# Reading a Helical Interface: A Minibinder on an AcrR Family Regulator

The target was an AcrR family transcriptional regulator from Sphingomonadaceae, possibly shown here as a single domain. Proteins of this family typically pair a DNA-binding region with a helical domain that senses small molecules.

Target sequence: MTKTAAAISRREERTMRRQAQIIDAARTCVLDEGFHAATISRIAAAAAMSKGHIYKYYENKDAIMIALIERHMHEFNSLISQVDQSKGRNVDSLVDSFVKKLPAILESDRTSLWLEVQAEAARNPRVKEMAVKSANCFRDTIRKVIEPVLVGATKEELDFRVEMLLVSMHGLGLHATVHTGVGALAIAVEFAFRAVLSTTPQSVVARNDKAA

The binder was a helical minibinder of 70 residues.

Starting binder sequence: MTAEEFKERFKEVAREAFPDDPLAEKMIRFVEYLFEEFGPDNPELVYLWVSFLLSYLEFKKALNRRRRKK

This is the structural model for those sequences.
Amino acid sequence: MTKTAAAISRREERTMRRQAQIIDAARTCVLDEGFHAATISRIAAAAAMSKGHIYKYYENKDAIMIALIERHMHEFNSLISQVDQSKGRNVDSLVDSFVKKLPAILESDRTSLWLEVQAEAARNPRVKEMAVKSANCFRDTIRKVIEPVLVGATKEELDFRVEMLLVSMHGLGLHATVHTGVGALAIAVEFAFRAVLSTTPQSVVARNDKAA
Amino acid sequence: MTAEEFKERFKEVAREAFPDDPLAEKMIRFVEYLFEEFGPDNPELVYLWVSFLLSYLEFKKALNRRRRKK
């Protein structure tokens, strides 16, 4: 081990800490006042850095916002991936795992941040591109988690259930922003997720009409 | 609001939230299934769950209106 290798490692760690500091500041600004009000000047002030110091790490505000969205994407995927697939070989076990994760998934700042991202994506092509990438990553993660309990499902049937879970989680997140906790919603969430995962794919997607 | 009025509201909003997307029709069929299968025994839970879906659809619908202003 050389001092040069150790110095490079320390520089990399410092860079990561500075980037995280800037992203944390940006997150705070976005949550407090939305994307438009989160200027480089406001982010720099919140990070206790000069604007010039910010520019050493990020080209512009959009680059900072993209990094914030990427971190949010990774955090969410980590939470969903922690649903215990080794024990979740059946619907009951998988649903219990989802319900256990609800407080983390529905954390109010996480939910509010994602809503701000979607609102900005409607009018910012760079944010839209990243939001679409994030949504596809969420879909892939959810798909991997639920596929083992949906034996025999076609890709279309599996994708529909992924979409229903994703849309339900968004809607639940909106409801959670007006509640003091998730305990009162736990029964409804368990019912909803169990219904989505227990229904035969064809009876939900195509409404399996009886052949005469 | 009756179950039929609620389902009609859901159809309207889903089609506006996801125009020209087969997801809207799939969601509508899913909501019809929820009311048919679980509505008799668990009407309050079905209403609550469909309200989760509707909340998100209203949000998407509002985002679509912002795009039209450009």

The structures were computed, and so were the outcomes: each verdict on a mutant reflects how its modelled interface was rated, not a laboratory measurement. Whether any of these designs really binds is unknown.

In the starting model, the binder used its second and third helices, and its first helix made no listed contact. The target offered a largely greasy surface. At one end, binder residues Phe38, Leu45, Val46 and Trp49 lay against target Phe191, with target Ala188, Ala192, Ala195 and Val196 close by. In the middle, binder Phe52 met target Gly171, Leu172, His175 and Ala188, while binder Met27, Leu53 and Tyr56 all touched target Val167. Binder Leu23, Lys26 and Phe30 bordered target Phe160, Glu163 and Met164. Further along helix 3, binder Phe59 and Leu63 reached target Leu115, Gln118 and Ala119. Two hydrogen bonds punctuated this surface, from binder Trp49 to target Ser168 and from binder Ser55 to target His175. The binder's tail was rich in positive charge and ran close to target Arg123 and Lys128, which are also positive.

## 1. Glu36Gly

The edit replaced an acidic residue in binder helix 2 with glycine, which has no side chain. In the baseline, Glu36 only grazed target Arg207, at the margin of the interface.

The mutant was predicted to be neutral, and the baseline stayed as it was. Gly36 had no lasting contact with the target. A charge that touched its partner so lightly probably contributed little.

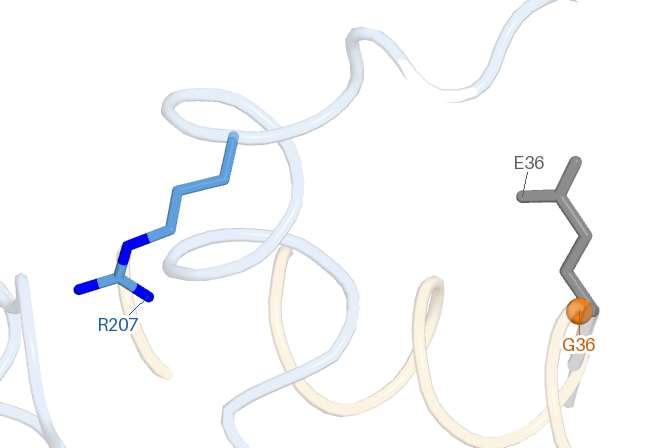
Close-up of Glu36Gly with target Arg207; the old side chain is gray, the new one orange and the target residue blue. In every panel, a dashed line is a polar contact in that particular model; the text goes by what most predictions agree on, which may be fewer bonds.

## 2. Leu45Ile

Leu45, near the start of binder helix 3, packed against target Ala188 and Phe191. The edit kept the side chain greasy and equal in size, but moved its branch point closer to the backbone.

This edit was predicted to be deleterious, so Leu45 was retained. Ile45 still touched target Phe191 but no longer Ala188. The change of shape may have mattered, though one missing contact does not establish the cause.

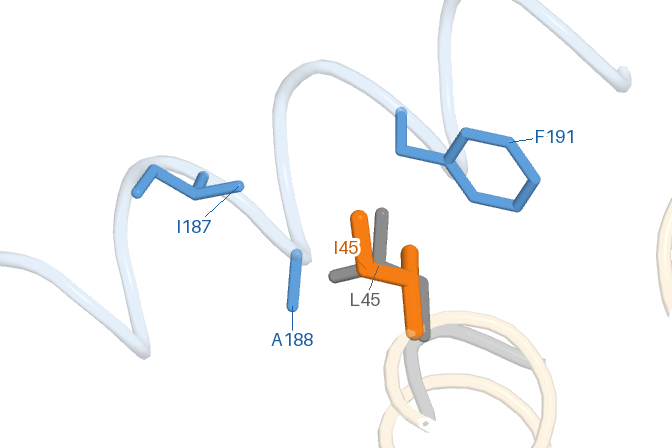
Close-up of Leu45Ile with target Ile187, Ala188 and Phe191.

## 3. Leu53Met

Leu53, in binder helix 3, packed against target Val167 and Ser168. Methionine is also hydrophobic, but longer, unbranched and more flexible.

The prediction was beneficial, and Leu53Met was carried into the baseline. Yet the contacts did not grow: Met53 kept target Val167 and gave up Ser168, and the hydrogen bond from binder Ser55 to target His175 was absent from this model. The listed contacts therefore do not explain the gain.

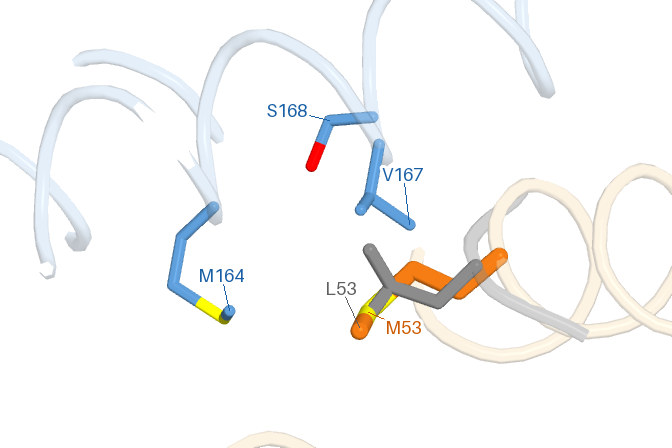
Close-up of Leu53Met with target Met164, Val167 and Ser168.

## 4. Met27Lys

Met27, in binder helix 2, lay against target Met164 and Val167. The edit put a positively charged side chain in place of this flexible, greasy one.

The mutant was predicted to be deleterious, and Met27 stayed. Lys27 kept its contact with target Met164 but lost Val167. Elsewhere, hydrogen bonds appeared from binder Ser55 to target His175 and from binder Lys60 to target Gln118, while a salt bridge between binder Glu36 and target Arg207 disappeared. A likely reason for the decline is that a charge is poorly suited to a hydrophobic patch.

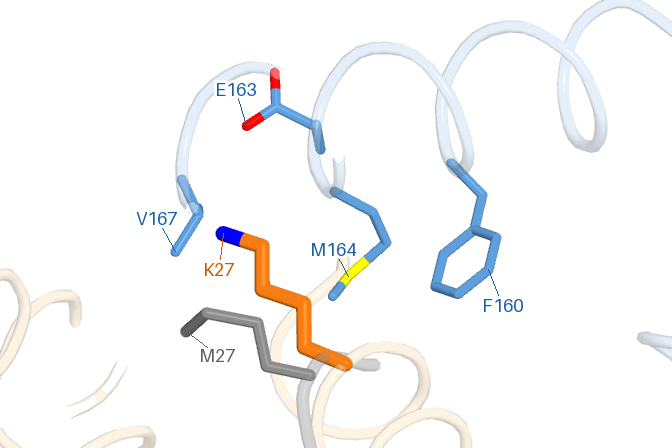
Close-up of Met27Lys with target Phe160, Glu163, Met164 and Val167.

## 5. Trp49Ile

Trp49, in binder helix 3, spread over target Phe191, Ala192, Ala195 and Val196 and also hydrogen-bonded to target Ser168. Isoleucine is greasy too, but much smaller and unable to form a side-chain hydrogen bond.

Here the prediction was strongly deleterious, and the baseline kept its tryptophan. Ile49 reached only target Phe191 and Ala192. The loss of both the broad aromatic surface and the hydrogen bond probably accounts for much of the damage, though this edit cannot separate the two.

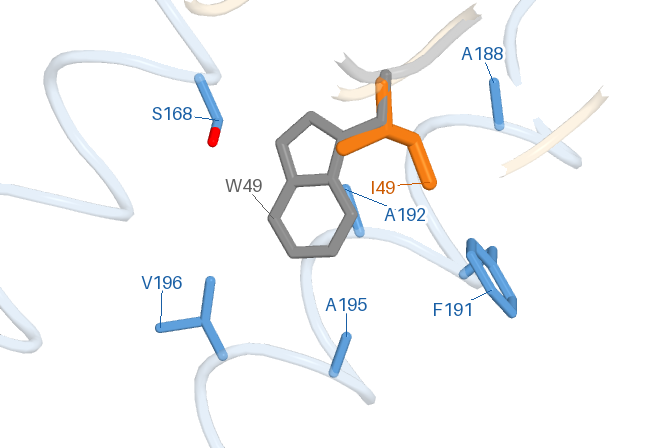
Close-up of Trp49Ile with target Ser168, Ala188, Phe191, Ala192, Ala195 and Val196.

## 6. Phe59Tyr

Phe59, toward the far end of binder helix 3, packed on target Leu115 and Gln118. The edit kept the aromatic ring and added a hydroxyl group.

The model rated the mutant as deleterious, so Phe59 remained. The side chain of Tyr59 gained a hydrogen bond to the backbone of target Leu115 and still packed on that residue, but its contact with target Gln118 was gone. Binder Leu63 also lost Gln118. The new hydrogen bond evidently did not compensate in the prediction, perhaps because the polar group disturbed a site that suited a plain ring.

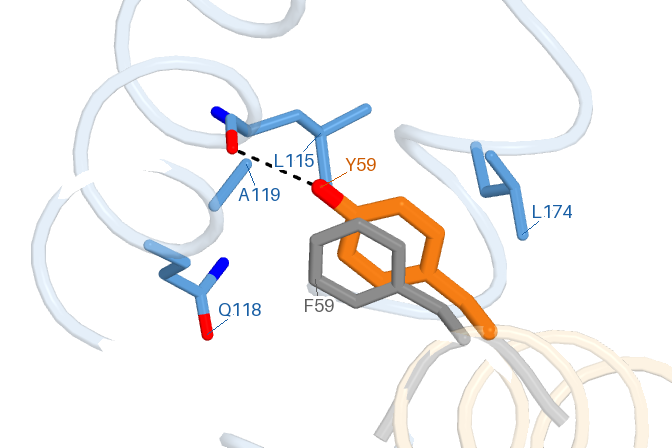
Close-up of Phe59Tyr with target Leu115, Gln118, Ala119 and Leu174.

## 7. Leu45Glu

This edit returned to Leu45, which again packed on target Ala188 and Phe191, and replaced it with a negatively charged side chain.

The result was predicted to be neutral, and leucine was kept. Glu45 still touched target Phe191 but not Ala188, the same contact pattern seen with Ile45. Since that mutant had fared worse, losing Ala188 cannot by itself explain how edits behaved at this position. The site appeared able to accept a charge.

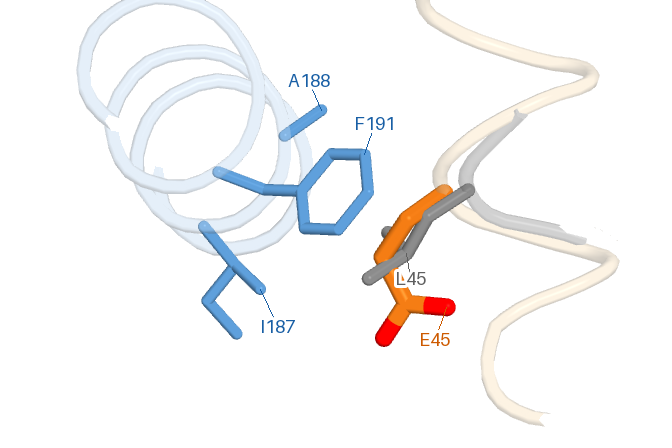
Close-up of Leu45Glu with target Ile187, Ala188 and Phe191.

## 8. Lys70Gln

Lys70 was the binder's last residue. It had packed on target Arg123 in the starting model but had no lasting contact in the current baseline. The edit exchanged its positive charge for a neutral, polar side chain.

The mutant was predicted to be beneficial, and Lys70Gln joined Leu53Met in the baseline. Gln70 itself brushed only lightly against target Arg123. Farther away, the side chain of binder Arg29 gained hydrogen bonds to the backbones of target Val204 and Val205, and binder Tyr33 moved its contact from target Thr199 to Thr200. Removing a positive charge near Arg123 may have eased repulsion, but the slight local contact leaves that uncertain.

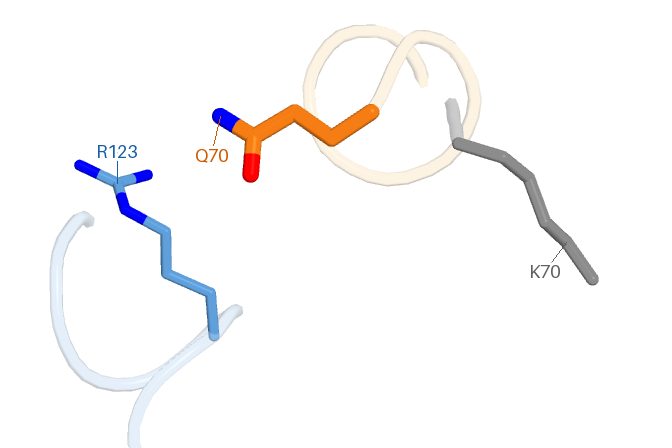
Close-up of Lys70Gln with target Arg123.

## 9. Phe30Tyr

Phe30, in binder helix 2, packed on target Phe160, Met164 and Val196. As at Phe59, the edit preserved the ring and added a hydroxyl.

This time the change was predicted to be beneficial, and Phe30Tyr entered the baseline alongside Leu53Met and Lys70Gln. Tyr30 held target Phe160 and Met164 and exchanged Val196 for Val204. Binder Leu23 gained target Phe160 and binder Met53 gained Met164, while Tyr33 lost Thr200. The site seems to suit an aromatic ring that also carries a polar group, although no hydrogen bond from Tyr30 was listed.

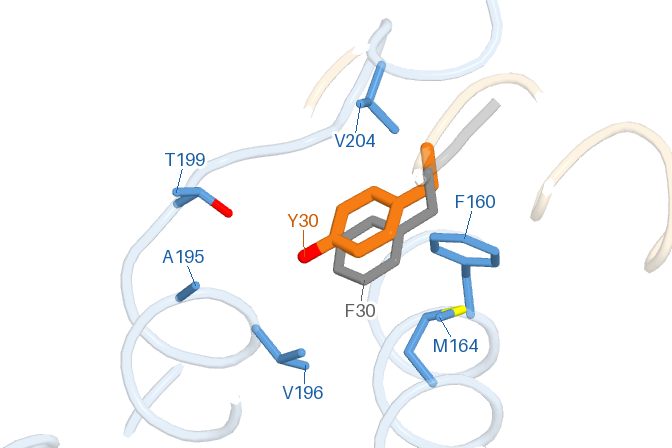
Close-up of Phe30Tyr with target Phe160, Met164, Ala195, Val196, Thr199 and Val204.

## 10. Glu37Gly

Glu37, in binder helix 2, had no lasting contact with the target. The edit removed its acidic side chain altogether.

The prediction was strongly deleterious, and Glu37 was retained. Gly37 made no lasting contact either, so the interface does not explain the result. Glycine can loosen a helix, which is one possibility, but the same replacement at neighboring Glu36 had been neutral.

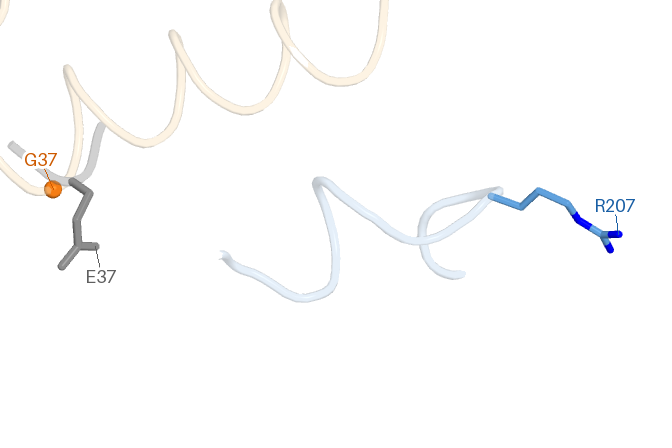
Close-up of Glu37Gly with target Arg207.

## 11. Leu63Met

Leu63, late in binder helix 3, packed on target Gln118 and Ala119. The edit substituted a longer, more flexible hydrophobic side chain.

The mutant was predicted to be neutral, leaving the baseline unchanged. Met63 kept target Ala119 but lost Gln118, and binder Arg29 came near target Arg207, which has the same charge. The two side chains share a greasy character, which may be most of what this position required.

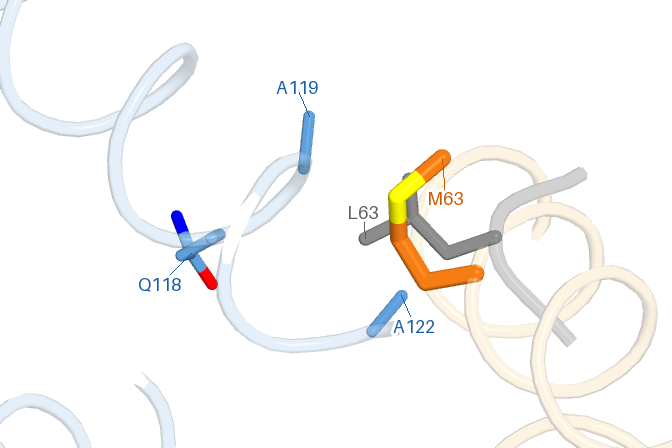
Close-up of Leu63Met with target Gln118, Ala119 and Ala122.

## 12. Ser55Ala

Ser55, in binder helix 3, hydrogen-bonded to target His175. The edit removed its hydroxyl while keeping the side chain small.

The outcome was predicted to be strongly deleterious, and serine stayed. Ala55 made only a glancing contact with target Leu174. Binder Tyr30 also lost Val204, and binder Phe52 lost Ala188. Loss of the hydrogen bond is a plausible cause, with one caution: that bond had also been absent when Leu53Met was favored.

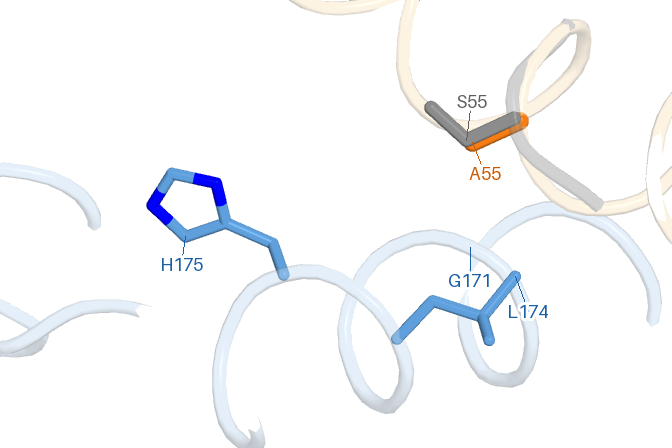
Close-up of Ser55Ala with target Gly171, Leu174 and His175.

## 13. Leu45Glu, on the updated baseline

The same edit was now tried with Met53, Gln70 and Tyr30 in place. Leu45 had come to pack on target Ile187 as well as Ala188 and Phe191.

Once more the change was predicted to be neutral, and Leu45 was kept. Glu45 touched only target Phe191. Even with more greasy contact to lose, the position tolerated the charge, and the listed contacts do not show what offset the loss.

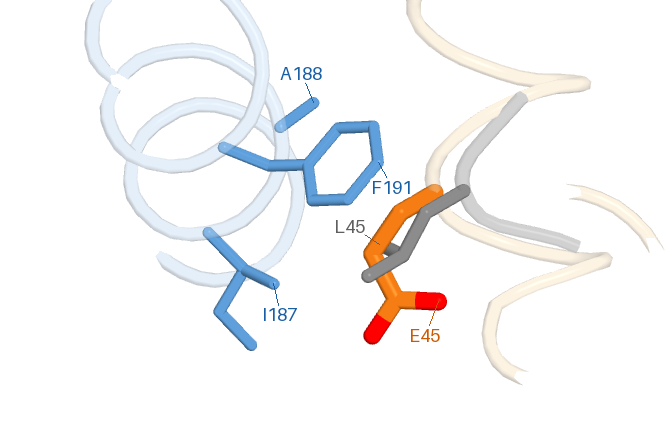
Close-up of Leu45Glu on the updated baseline with target Ile187, Ala188 and Phe191.

## 14. Leu45Phe

At the same position, this edit replaced Leu45 with a larger, aromatic side chain. The baseline contacts were again target Ile187, Ala188 and Phe191.

The mutant was predicted to be deleterious, so leucine remained. Phe45 touched the same three target residues. The contacts therefore do not explain the decline; the extra bulk may have fitted less comfortably.

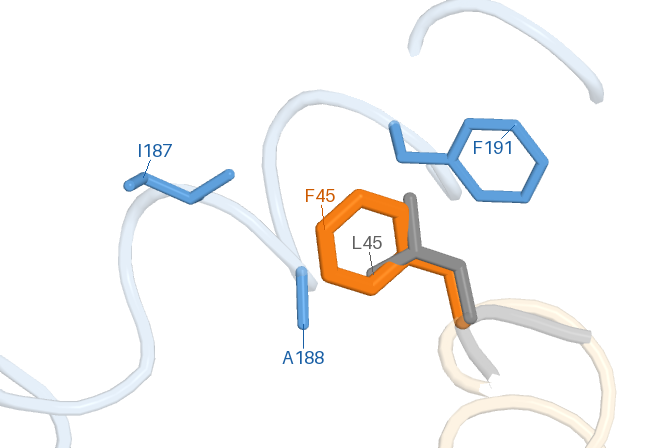
Close-up of Leu45Phe with target Ile187, Ala188 and Phe191.

## 15. Glu36Leu

Glu36 had no lasting target contact in the current baseline. The edit replaced its acidic side chain with a greasy one.

This was predicted to be strongly deleterious, and Glu36 was retained. Leu36 found no lasting contact either. Because Glu36Gly had been neutral on the starting design, loss of the acid alone seems an insufficient explanation. A hydrophobic side chain without a target partner may have been the greater problem.

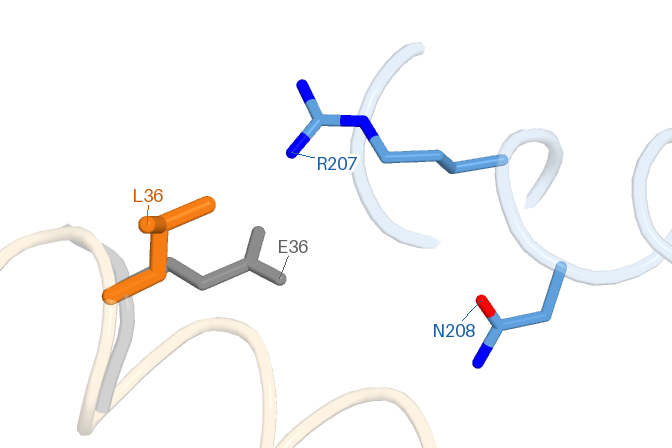
Close-up of Glu36Leu with target Arg207 and Asn208.

## 16. Leu48Ile

Leu48, in binder helix 3, packed on target Ala188. The edit shifted the side chain's branch point while preserving its size and greasiness.

The prediction was neutral, and the baseline did not change. Ile48 packed on the same alanine, so the hydrophobic contact was apparently preserved well enough by either shape.

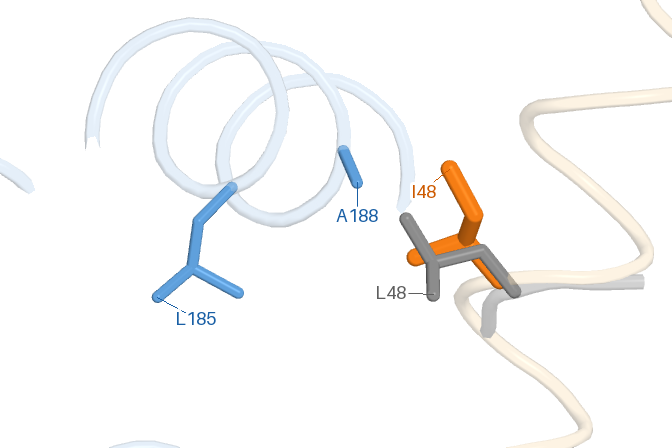
Close-up of Leu48Ile with target Leu185 and Ala188.

## 17. Phe52His

Phe52, in the middle of binder helix 3, packed on target Gly171, Leu172, His175, Leu185 and Ala188. Histidine offered a smaller, more polar ring.

The mutant was predicted to be strongly deleterious, and Phe52 stayed. His52 gained a hydrogen bond to target His175 and kept packing on Gly171, Leu172 and His175, but lost Leu185 and Ala188. Binder Leu23, Met53 and Tyr56 also lost contacts with target Phe160, Met164 and Val167 respectively, while Tyr30 gained Val196. The polar ring was probably a poor substitute for phenylalanine's greasy surface.

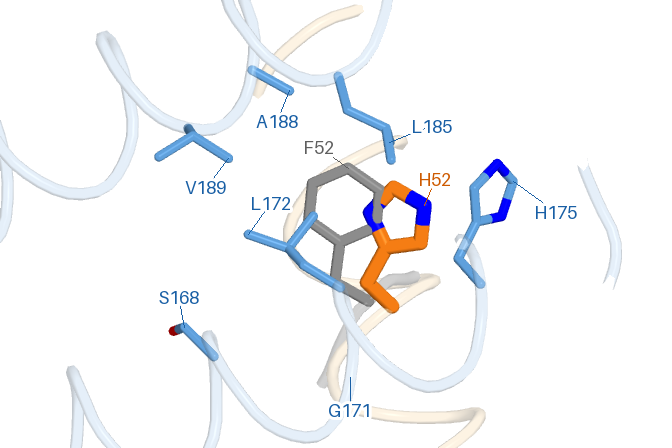
Close-up of Phe52His with target Ser168, Gly171, Leu172, His175, Leu185, Ala188 and Val189.

## 18. Phe38Trp

Phe38, near the end of binder helix 2, packed on target Phe191 and Ala195. The edit introduced a larger aromatic side chain.

It was predicted to be deleterious, and phenylalanine was kept. Trp38 touched the same two target residues, but binder Leu23 lost Phe160 and binder Met53 lost Met164. The larger ring may have been harder to accommodate, although its direct contacts gave no sign of this.

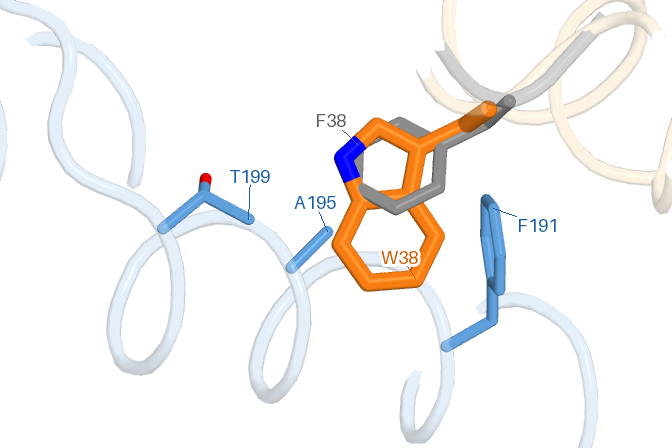
Close-up of Phe38Trp with target Phe191, Ala195 and Thr199.

## The final design

The best design combined Leu53Met, Lys70Gln and Phe30Tyr. Taken together, these edits were predicted to be strongly beneficial relative to the start, and the final interface was modelled with confidence.

Final binder sequence: MTAEEFKERFKEVAREAFPDDPLAEKMIRYVEYLFEEFGPDNPELVYLWVSFMLSYLEFKKALNRRRRKQ

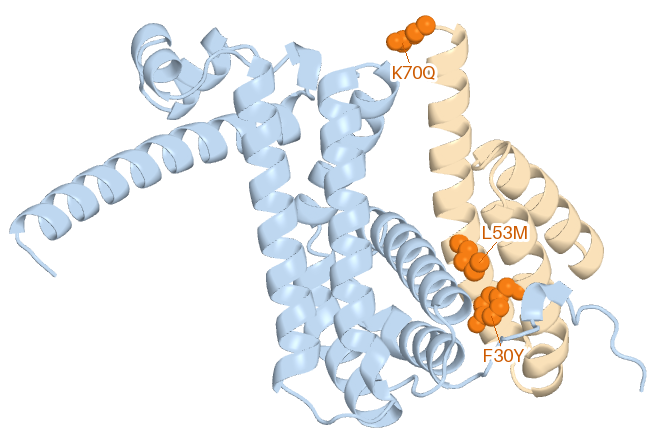
The whole final complex, with the target pale blue, the binder pale orange and the side chains that differ from the start shown as orange spheres.

## What this target wants from a binder

The predictions favored a broad hydrophobic face built from binder helices 2 and 3, with a few well-placed polar groups. Trp49 and Phe52 stood out as anchors. Trp49 covered target Phe191 and its small neighbors while hydrogen-bonding to Ser168; Phe52 filled the area around target Leu172, Leu185 and Ala188. Replacing either was strongly disfavored, so these positions call for large aromatic side chains, with tryptophan's hydrogen bond a possible further asset.

Not every aromatic site wanted the same ring. Phe38 and Phe59 were favored as phenylalanine over the single alternative tried at each, whereas position 30 favored tyrosine. A hydroxyl therefore has to be judged site by site, even on the same kind of ring.

Among the smaller positions, Met27 was favored over a charged lysine beside target Met164 and Val167, and Met53 over leucine, for reasons the contacts left open. Positions 48 and 63 accepted another hydrophobic side chain. Position 45 was less straightforward: leucine and glutamate were rated alike, while isoleucine and phenylalanine fared worse, so greasiness alone is not a reliable guide there. Serine was strongly favored over alanine at position 55, probably for its hydrogen bond to target His175, though that bond was not present in every favored model.

At the edges, the predictions favored a neutral glutamine over lysine at position 70, near target Arg123. They disfavored leucine at position 36 and glycine at position 37, although neither touched the target steadily. The advice they support is to keep the large aromatic anchors, avoid placing a lysine in the patch around target Val167, be wary of unpartnered greasy side chains at the rim, and remember that a residue outside the interface can still matter.